# Fitting a minibinder to a helical face of UPF0102 protein CT510_05175

How can a small protein cover a surface that is greasy at one end and charged at the other? That was the problem posed by this site on the Campylobacter UPF0102 protein CT510_05175, a helix that begins with leucines and an isoleucine, passes through an asparagine, and ends in lysines. All structures and binding effects here were predicted by computation, and none was measured in an experiment.

The target sequence: MGLISHLSGILGENRACAFLKKHRFEILERNFHSKFGEIDIIAKKDEILHFVEVKFTQKDYEPYERLDFKKYNKILKTIEFYKLKRQISNDFQLDLICIKDKDIEFFENISL

The starting 71-residue minibinder: QSRRAKLLFELSVKSQKKVVEEIGKSPGNYSLKEVDEAFNVFKEQGKEFFTPEQMKVLSSFQEEAKRLVLQ

Folding the sequences together gives this model.
């Protein structure tokens, strides 16, 4: 990944983190990687772990599906890996933050 | 400036510091053009969120990255 691509993605993730902090979430980790996949943001509120996927969409592009099924399965495997590695027993949920230009929309608990 | 905007700035200073640190580890891997283009993309995206004073701070990271590439 080139420097331009890296820097263009960072602002979006920082905007998502700022949104979560404003809403009293504690950010535990960012960009957790495993061989199964990645989790963009791991946060906690009221003893519930929130695994948050951040999706950036273009202003003039068609509205997008909330979460790609392919990515959903990879996220679930990565969540299980994280819980095992950190020995976590907290209740958890998968959330989605969609960023479209200046707008942020937060979709809580998008698990099936 | 709102609380969310202040938090965004603080997070962005941290991420810019990390980028400068990574460049400093291997400055020969980067050109001045590449550094300018990348930092300018970040600043263009951030124009609507940051004050002129905050933009000056962010520009200082760009100048430091360029200095590291030139040495």
């Amino acid at each position: 990944m080139g420097l331009i691509s890296h820097l263009s993605g960072i602002l979006g993730e920082n905007r998502a983190c700022a949104f979560l902090k404003k809403h009293r979430f504690e950010i535990l980790e960012r960009n957790f990687h495993s061989k199964f996949g990645e989790i963009d943001i791991i946060a906690k509120k009221d003893e519930i772990l929130h695994f948050v996927e951040v999706k950036f969409t273009q202003k003039d592009y068609e509205p997008y599906e909330r979460l790609d099924f392919k990515k959903y399965n990879k996220i679930l495997k990565t969540i299980e890996f994280y819980k095992l590695k950190r020995q976590i027993s907290n209740d958890f949920q998968l959330d989605l933050i969609c960023i479209k230009d200046k707008d942020i929309e937060f979709f809580e608990n998008i698990s099936l | 400036q709102s609380r969310r905007a202040k938090l965004l700035f603080e997070l962005s200073v941290k991420s810019q510091k990390k980028v400068v640190e990574e460049i400093g580890k291997s400055p020969g891997n980067y050109s001045l053009k590449e550094v300018d283009e990348a930092f300018n993309v970040f600043k263009e995206q951030g124009k609507e969120f940051f004050t002129p004073e905050q933009m000056k701070v962010l520009s200082s990271f760009q100048e430091e990255a360029k200095r590291l590439v030139l040495q």

The binder laid two helices against the site. Its Val19, Tyr30, Ala38, Phe39 and Phe42 covered the target's hydrophobic Leu3, Ile4, Leu7 and Leu11, while its first helix reached past target Asn14 to Lys21 and Lys22. Each mutant was compared with its parent, the best design up to that point.

## 1. Ser12→Phe + Glu48→Gln

Binder Ser12, in the first helix, grazed target Leu11 and Asn14, while Glu48, in the second, lay against target Lys102. Scoring the pair suggested far poorer binding, and the parent stayed.

No reliable pose emerged. The ring may have been too large, or the lost negative charge may have mattered, but the swaps were not tested separately.

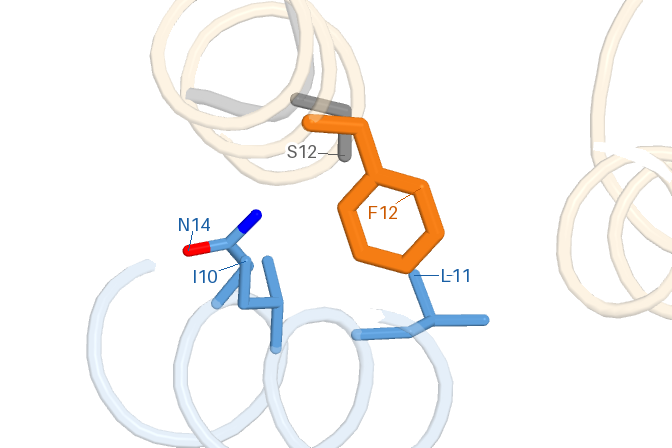
Ser12→Phe is shown on the parent's pose near target Ile10, Leu11 and Asn14, with the old side chain gray, the new one orange and target residues blue. Each close-up shows one of several predicted models, with close polar atoms joined by dashes; the text counts only contacts that most of the models share.

## 2. Glu34→Arg

Glu34, in the binder's second helix, rested on target Leu3. The mutant's predicted binding paralleled the parent's, and the swap was not kept.

Arg34 formed a salt bridge with target Glu62 and lay against Tyr64, but the binder had adopted a different pose, so these were not simple additions to the old interface.

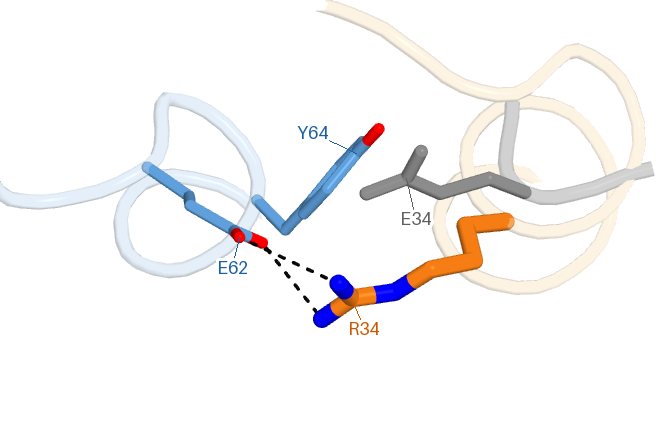
Glu34→Arg appears beside target Glu62 and Tyr64, with the parent laid onto the new pose.

## 3. Thr51→Ser

Thr51 sat in a binder loop with no lasting target contact. The swap was predicted to be unfavorable and was dropped.

The complex could not be modelled with confidence, and the contacts did not explain why removing one methyl group mattered.

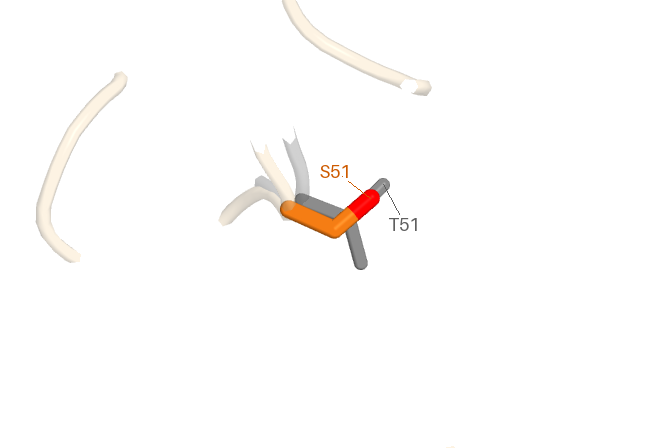
Thr51→Ser is shown on the parent's pose, with no target residue near enough to draw.

## 4. Arg4→Glu + Leu11→Phe

In the binder's first helix, Arg4 touched target Ala18, Phe19 and Lys22, and Leu11 touched target Asn14, Cys17 and Ala18. When this mutant was assessed, its computed binding was far weaker than the parent's.

It had no dependable pose and was set aside. A charge reversal and a larger side chain had arrived together, so this mutant alone could not implicate either.

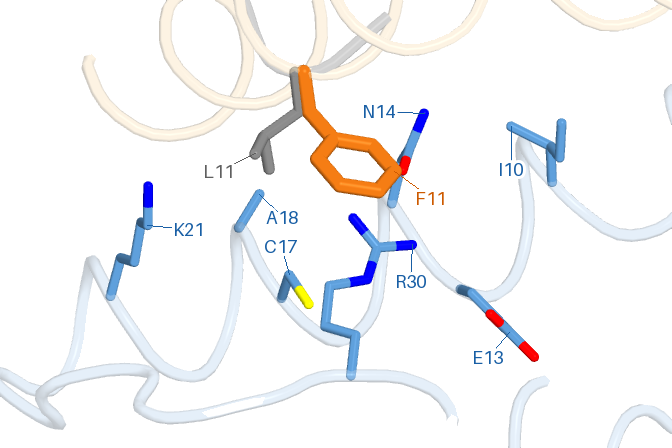
Leu11→Phe is shown on the parent's pose amid target residues including Asn14, Cys17 and Ala18.

## 5. Leu11→Phe + Phe49→Met

Binder Leu11, over target Asn14, Cys17 and Ala18, now changed along with Phe49, which leaned on target Arg15 from the second helix. Scoring suggested much poorer binding, and the parent stood.

Again the placement was uncertain. Both mutants containing Phe11 had fared badly, hinting that a rigid ring fitted poorly against the target helix.

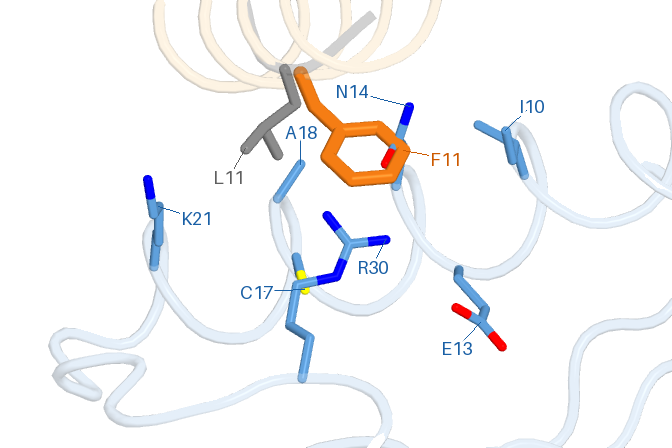
Leu11→Phe is laid onto the parent's pose, with target Asn14, Cys17, Ala18 and Lys21 among its neighbors.

## 6. Val19→Ile + Gln45→Glu

Binder Val19, in the first helix, met target Leu7, while Gln45, in the second, skimmed target Leu7, Ser8 and Leu11. In predicted binding, this mutant greatly underperformed the parent and was discarded.

No convincing pose was found. Extra bulk in a snug spot or a charge beside hydrophobic residues could have been responsible.

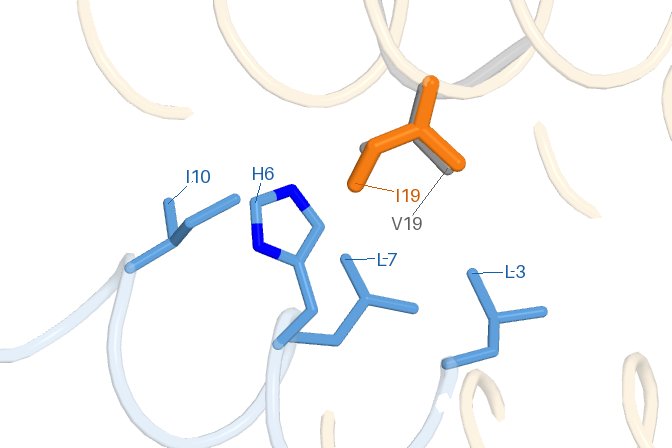
Val19→Ile is shown on the parent's pose near target Leu3, His6, Leu7 and Ile10.

## 7. Val19→Trp

Here binder Val19, the neighbor of target Leu7, changed alone. The prediction was strongly unfavorable, so valine remained.

The binder could not be placed reliably. Together with the previous mutant, this suggested little room for anything larger than valine.

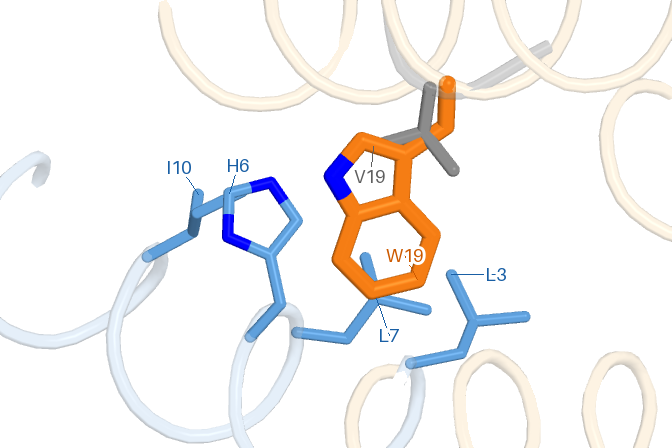
Val19→Trp is laid onto the parent's pose beside target Leu3, His6, Leu7 and Ile10.

## 8. Leu11→Glu

An acid replaced the binder leucine that covered target Asn14, Cys17 and Ala18. Binding was computed to be far weaker than the parent's, and the swap was not retained.

There was no trustworthy pose to inspect. In this parent, at least, glutamate apparently could not make up for leucine's hydrophobic contact.

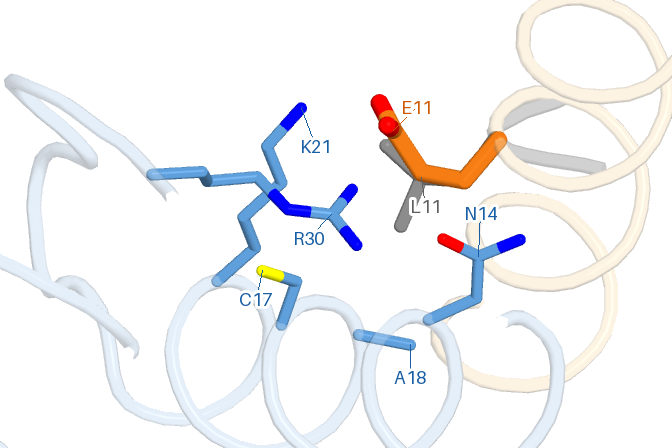
Leu11→Glu is shown on the parent's pose near target Asn14, Cys17, Ala18, Lys21 and Arg30.

## 9. Ser15→Lys

Ser15, in the binder's first helix, was hydrogen-bonded to target Asn14. Scoring the swap suggested poorer binding, and serine stayed.

The pose was left unresolved. A long, charged side chain probably suited this close approach less well than a small hydroxyl.

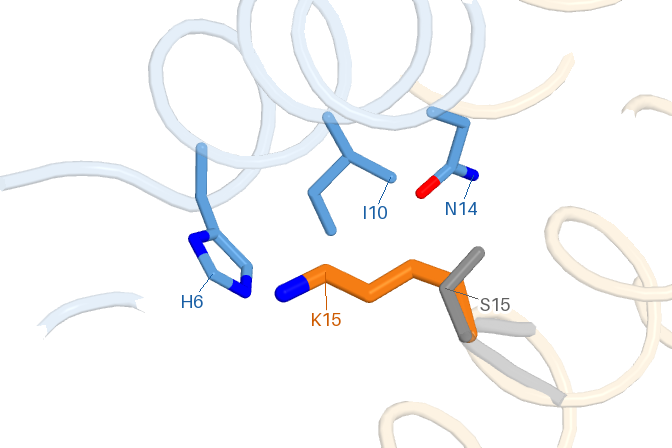
Ser15→Lys is shown on the parent's pose near target His6, Ile10 and Asn14.

## 10. Arg4→Glu

Binder Arg4, lying against target Ala18, Phe19 and Lys22, now changed by itself. This mutant's predicted binding far outperformed the parent's, and it became the new parent.

Glu4 still touched target Ala18 and Lys22, and it formed a salt bridge with the lysine. Elsewhere, binder Phe42 reached target Ile10, and binder Gln45 hydrogen-bonded to the backbone of target Ser8. Turning charge repulsion into attraction was the likely benefit. The result also pointed to Phe11 as the liability in mutant 4.

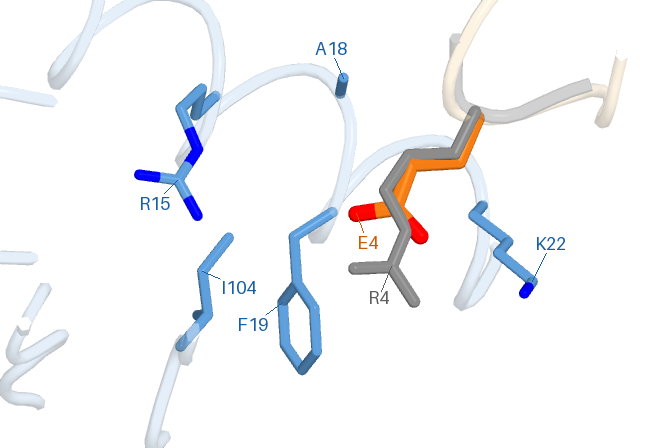
Arg4→Glu is shown with target Arg15, Ala18, Phe19, Lys22 and Ile104.

## 11. Leu8→Val + Val41→Ile

Binder Leu8, in the first helix, spanned target Leu11, Asn14 and Arg15, while Val41, in the second, touched target Ser8. The pair had essentially no predicted effect and was not adopted.

Val8 reached only target Arg15, and Ile41 stayed on Ser8. Contacts from binder Glu4, Ser15 and Val19 to target Ala18, Ile10 and Leu7, respectively, also lapsed. The contacts did not explain why these losses cost so little.

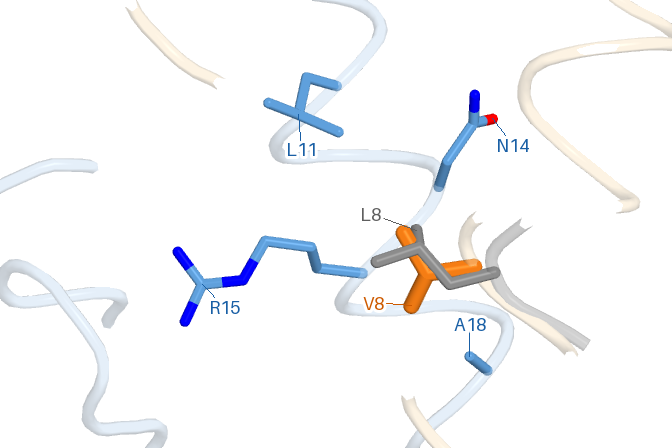
Leu8→Val is shown with target Leu11, Asn14, Arg15 and Ala18.

## 12. Ser12→Val + Tyr30→Ala

In this parent, binder Ser12 hydrogen-bonded to target Asn14, and the loop residue Tyr30 covered target Leu3. The mutant's modelled binding was much weaker than the parent's, so neither swap was kept.

No credible pose resulted. Valine lacks the hydroxyl and alanine lacks the ring, and either loss might have mattered.

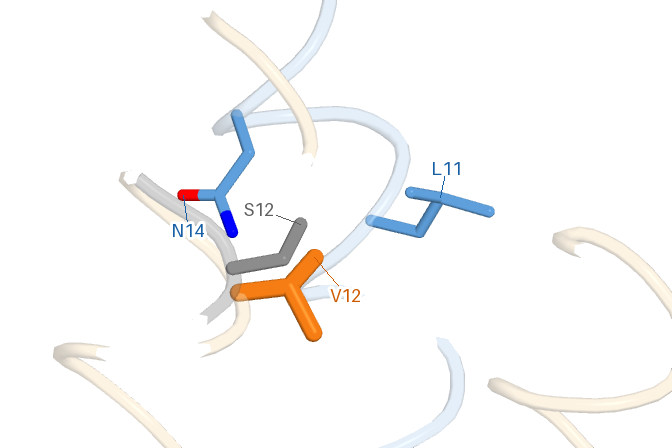
Ser12→Val is laid onto the parent's pose beside target Leu11 and Asn14.

## 13. Gln16→Leu

Gln16, in the binder's first helix, only brushed target Leu7. Scoring the swap suggested better binding, and Leu16 joined Glu4 in the parent.

Leucine touched that target residue just as lightly, although binder Leu11 gained a backbone hydrogen bond to target Asn14. Direct contact explained little. Leucine may instead have steadied the binder's helix beside the hydrophobic patch.

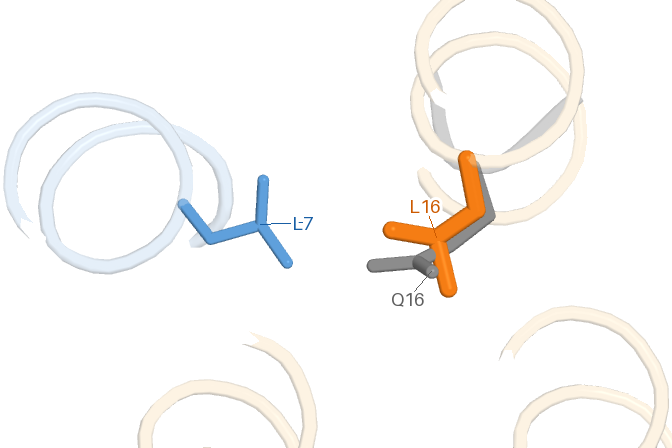
Gln16→Leu is shown beside target Leu7.

## 14. Leu8→Trp

Binder Leu8 lay across target Leu11, Asn14 and Arg15. With tryptophan there, predicted binding roughly matched the parent's, and leucine stayed.

Trp8 kept those contacts and hydrogen-bonded to the backbone of target Leu11. Elsewhere, new packing against target Ile4, Leu11 and Phe19 came with losses at Ser8 and Ile10, and these may have cancelled out. Having accepted both valine and tryptophan, this position seemed tolerant of size.

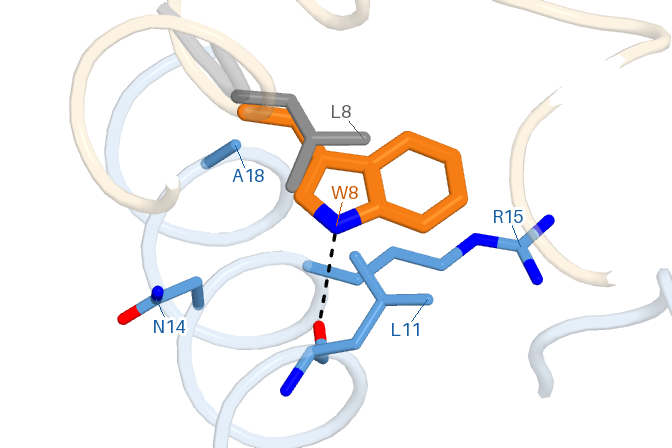
Leu8→Trp is shown with target Leu11, Asn14, Arg15 and Ala18.

## 15. Ser15→Gln + Glu37→Arg

Binder Ser15 touched target Ile10 and hydrogen-bonded to Asn14, while Glu37, in the binder's second helix, lay on target Ile4. The pair was predicted to be highly unfavorable and was dropped.

Both new side chains preserved those contacts. However, binder Leu11 lost its backbone hydrogen bond to target Asn14 and its contact with Ala18, and binder Val41 left target Ser8. A longer residue at position 15 may have pushed the helices apart, consistent with the lysine result, though Arg37 could also have contributed.

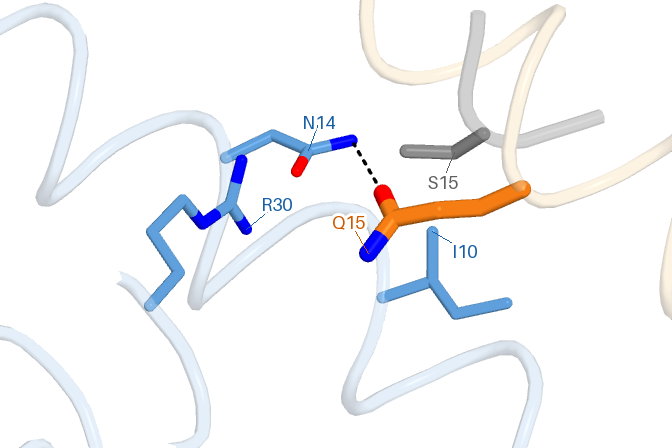
Ser15→Gln is shown with target Ile10, Asn14 and Arg30.

## 16. Leu11→Glu + Ser31→Thr

Binder Leu11 covered target Asn14, Cys17 and Ala18, with a backbone hydrogen bond to the asparagine, while Ser31, in a binder loop, made no regular contact. Computed binding was on par with that of the parent, which was retained.

Glu11 touched target Asn14, Cys17 and Lys21 and formed salt bridges with Lys21 and Arg30. The lost hydrogen bond, and binder Lys14 now lying near the like-charged target Lys21, may have offset these gains. Glu11 had fared far worse in mutant 8, so its effect apparently depended on the surrounding sequence.

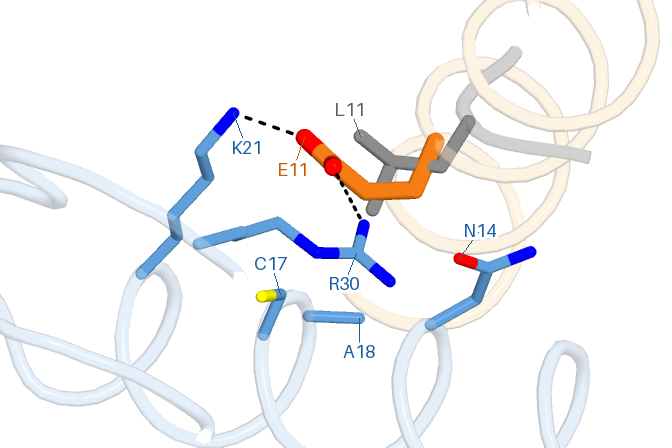
Leu11→Glu is shown with target Asn14, Cys17, Ala18, Lys21 and Arg30.

## 17. Glu34→Lys

Binder Glu34 still rested on target Leu3. Scoring this charge reversal suggested about the same binding, and it was not carried forward.

Lys34 only skimmed target Leu3 and Ile4, while binder Ile23 picked up contact with that leucine. As with arginine earlier, the charge here seemed to matter little.

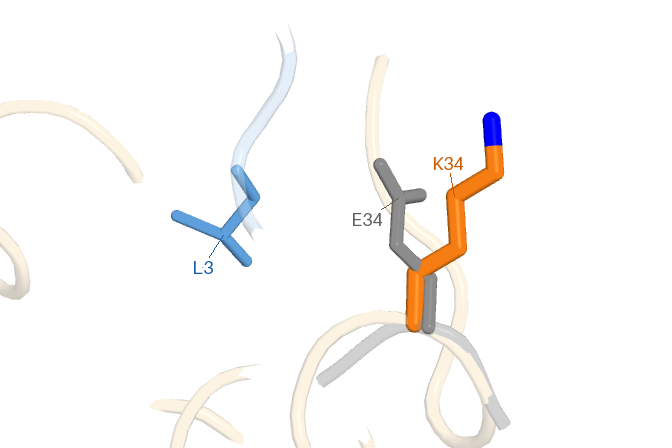
Glu34→Lys is shown beside target Leu3.

## 18. Arg3→Glu + Leu7→Tyr

In the binder's first helix, Arg3 had no persistent target contact, and Leu7 lay against target Ala18 and Lys21. This mutant outperformed the parent in predicted binding, and both swaps were kept.

Tyr7 had the same partners, and Glu3 still had none. Binder Val41 gained contact with target Ile4, and binder Gln45 a hydrogen bond to target Ser8. Meanwhile, binder Leu8 left target Leu11, binder Leu11 left target Ala18, and binder Ser12 lost its hydrogen bond to target Asn14. A broader ring or less positive charge near the target's lysines might have helped, but neither swap was isolated.

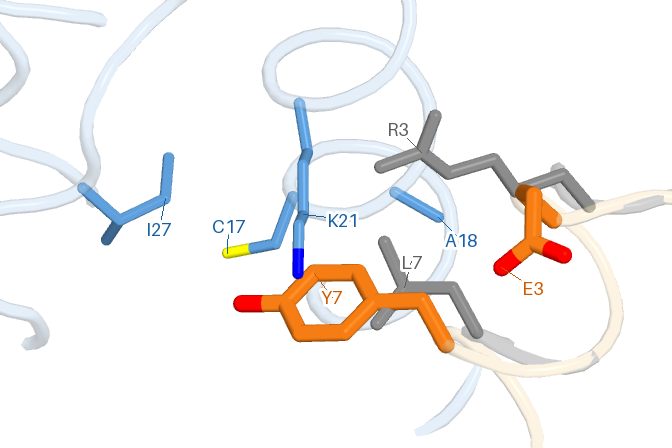
Arg3→Glu + Leu7→Tyr is shown with target Cys17, Ala18, Lys21 and Ile27.

## What the predictions favored

Mutant 18 was the best design overall, carrying Arg3→Glu + Arg4→Glu + Leu7→Tyr + Gln16→Leu. Its interface was modelled with confidence, and its predicted binding ranked far above that of the start.

Its sequence: QSEEAKYLFELSVKSLKKVVEEIGKSPGNYSLKEVDEAFNVFKEQGKEFFTPEQMKVLSSFQEEAKRLVLQ

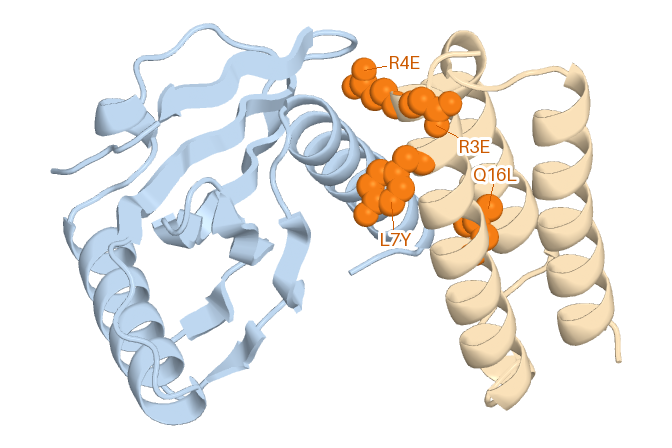
The whole final complex is shown with the target pale blue, the binder pale orange and the side chains that differ from the start as orange spheres.

At the target's basic end, the predictions favored an acid at binder position 4, paired with target Lys22, which was the clearest single gain. Binder Tyr7, over target Ala18 and Lys21, was favored together with Glu3. Binder Glu48 formed another salt bridge with target Lys102, and binder Leu8 and Phe49 lay against target Arg15.

Around target Asn14, they favored leucine at binder position 11 and a small hydrogen-bonding serine at 15. Over the hydrophobic end, the best design kept binder Val19, Tyr30, Val35, Ala38, Phe39, Val41 and Phe42, with Leu16 at the margin and Gln45 hydrogen-bonded to target Ser8. Binder positions 8 and 34 tolerated change without benefit.

The predictions argued against arginine at binder position 4, phenylalanine at 11, long side chains at 15, extra bulk at 19 and serine at 51. Replacing Ser12 also looked risky, though it was only tried in paired swaps. New salt bridges or hydrogen bonds did not by themselves ensure better predicted binding, so each needed weighing against the contacts it displaced.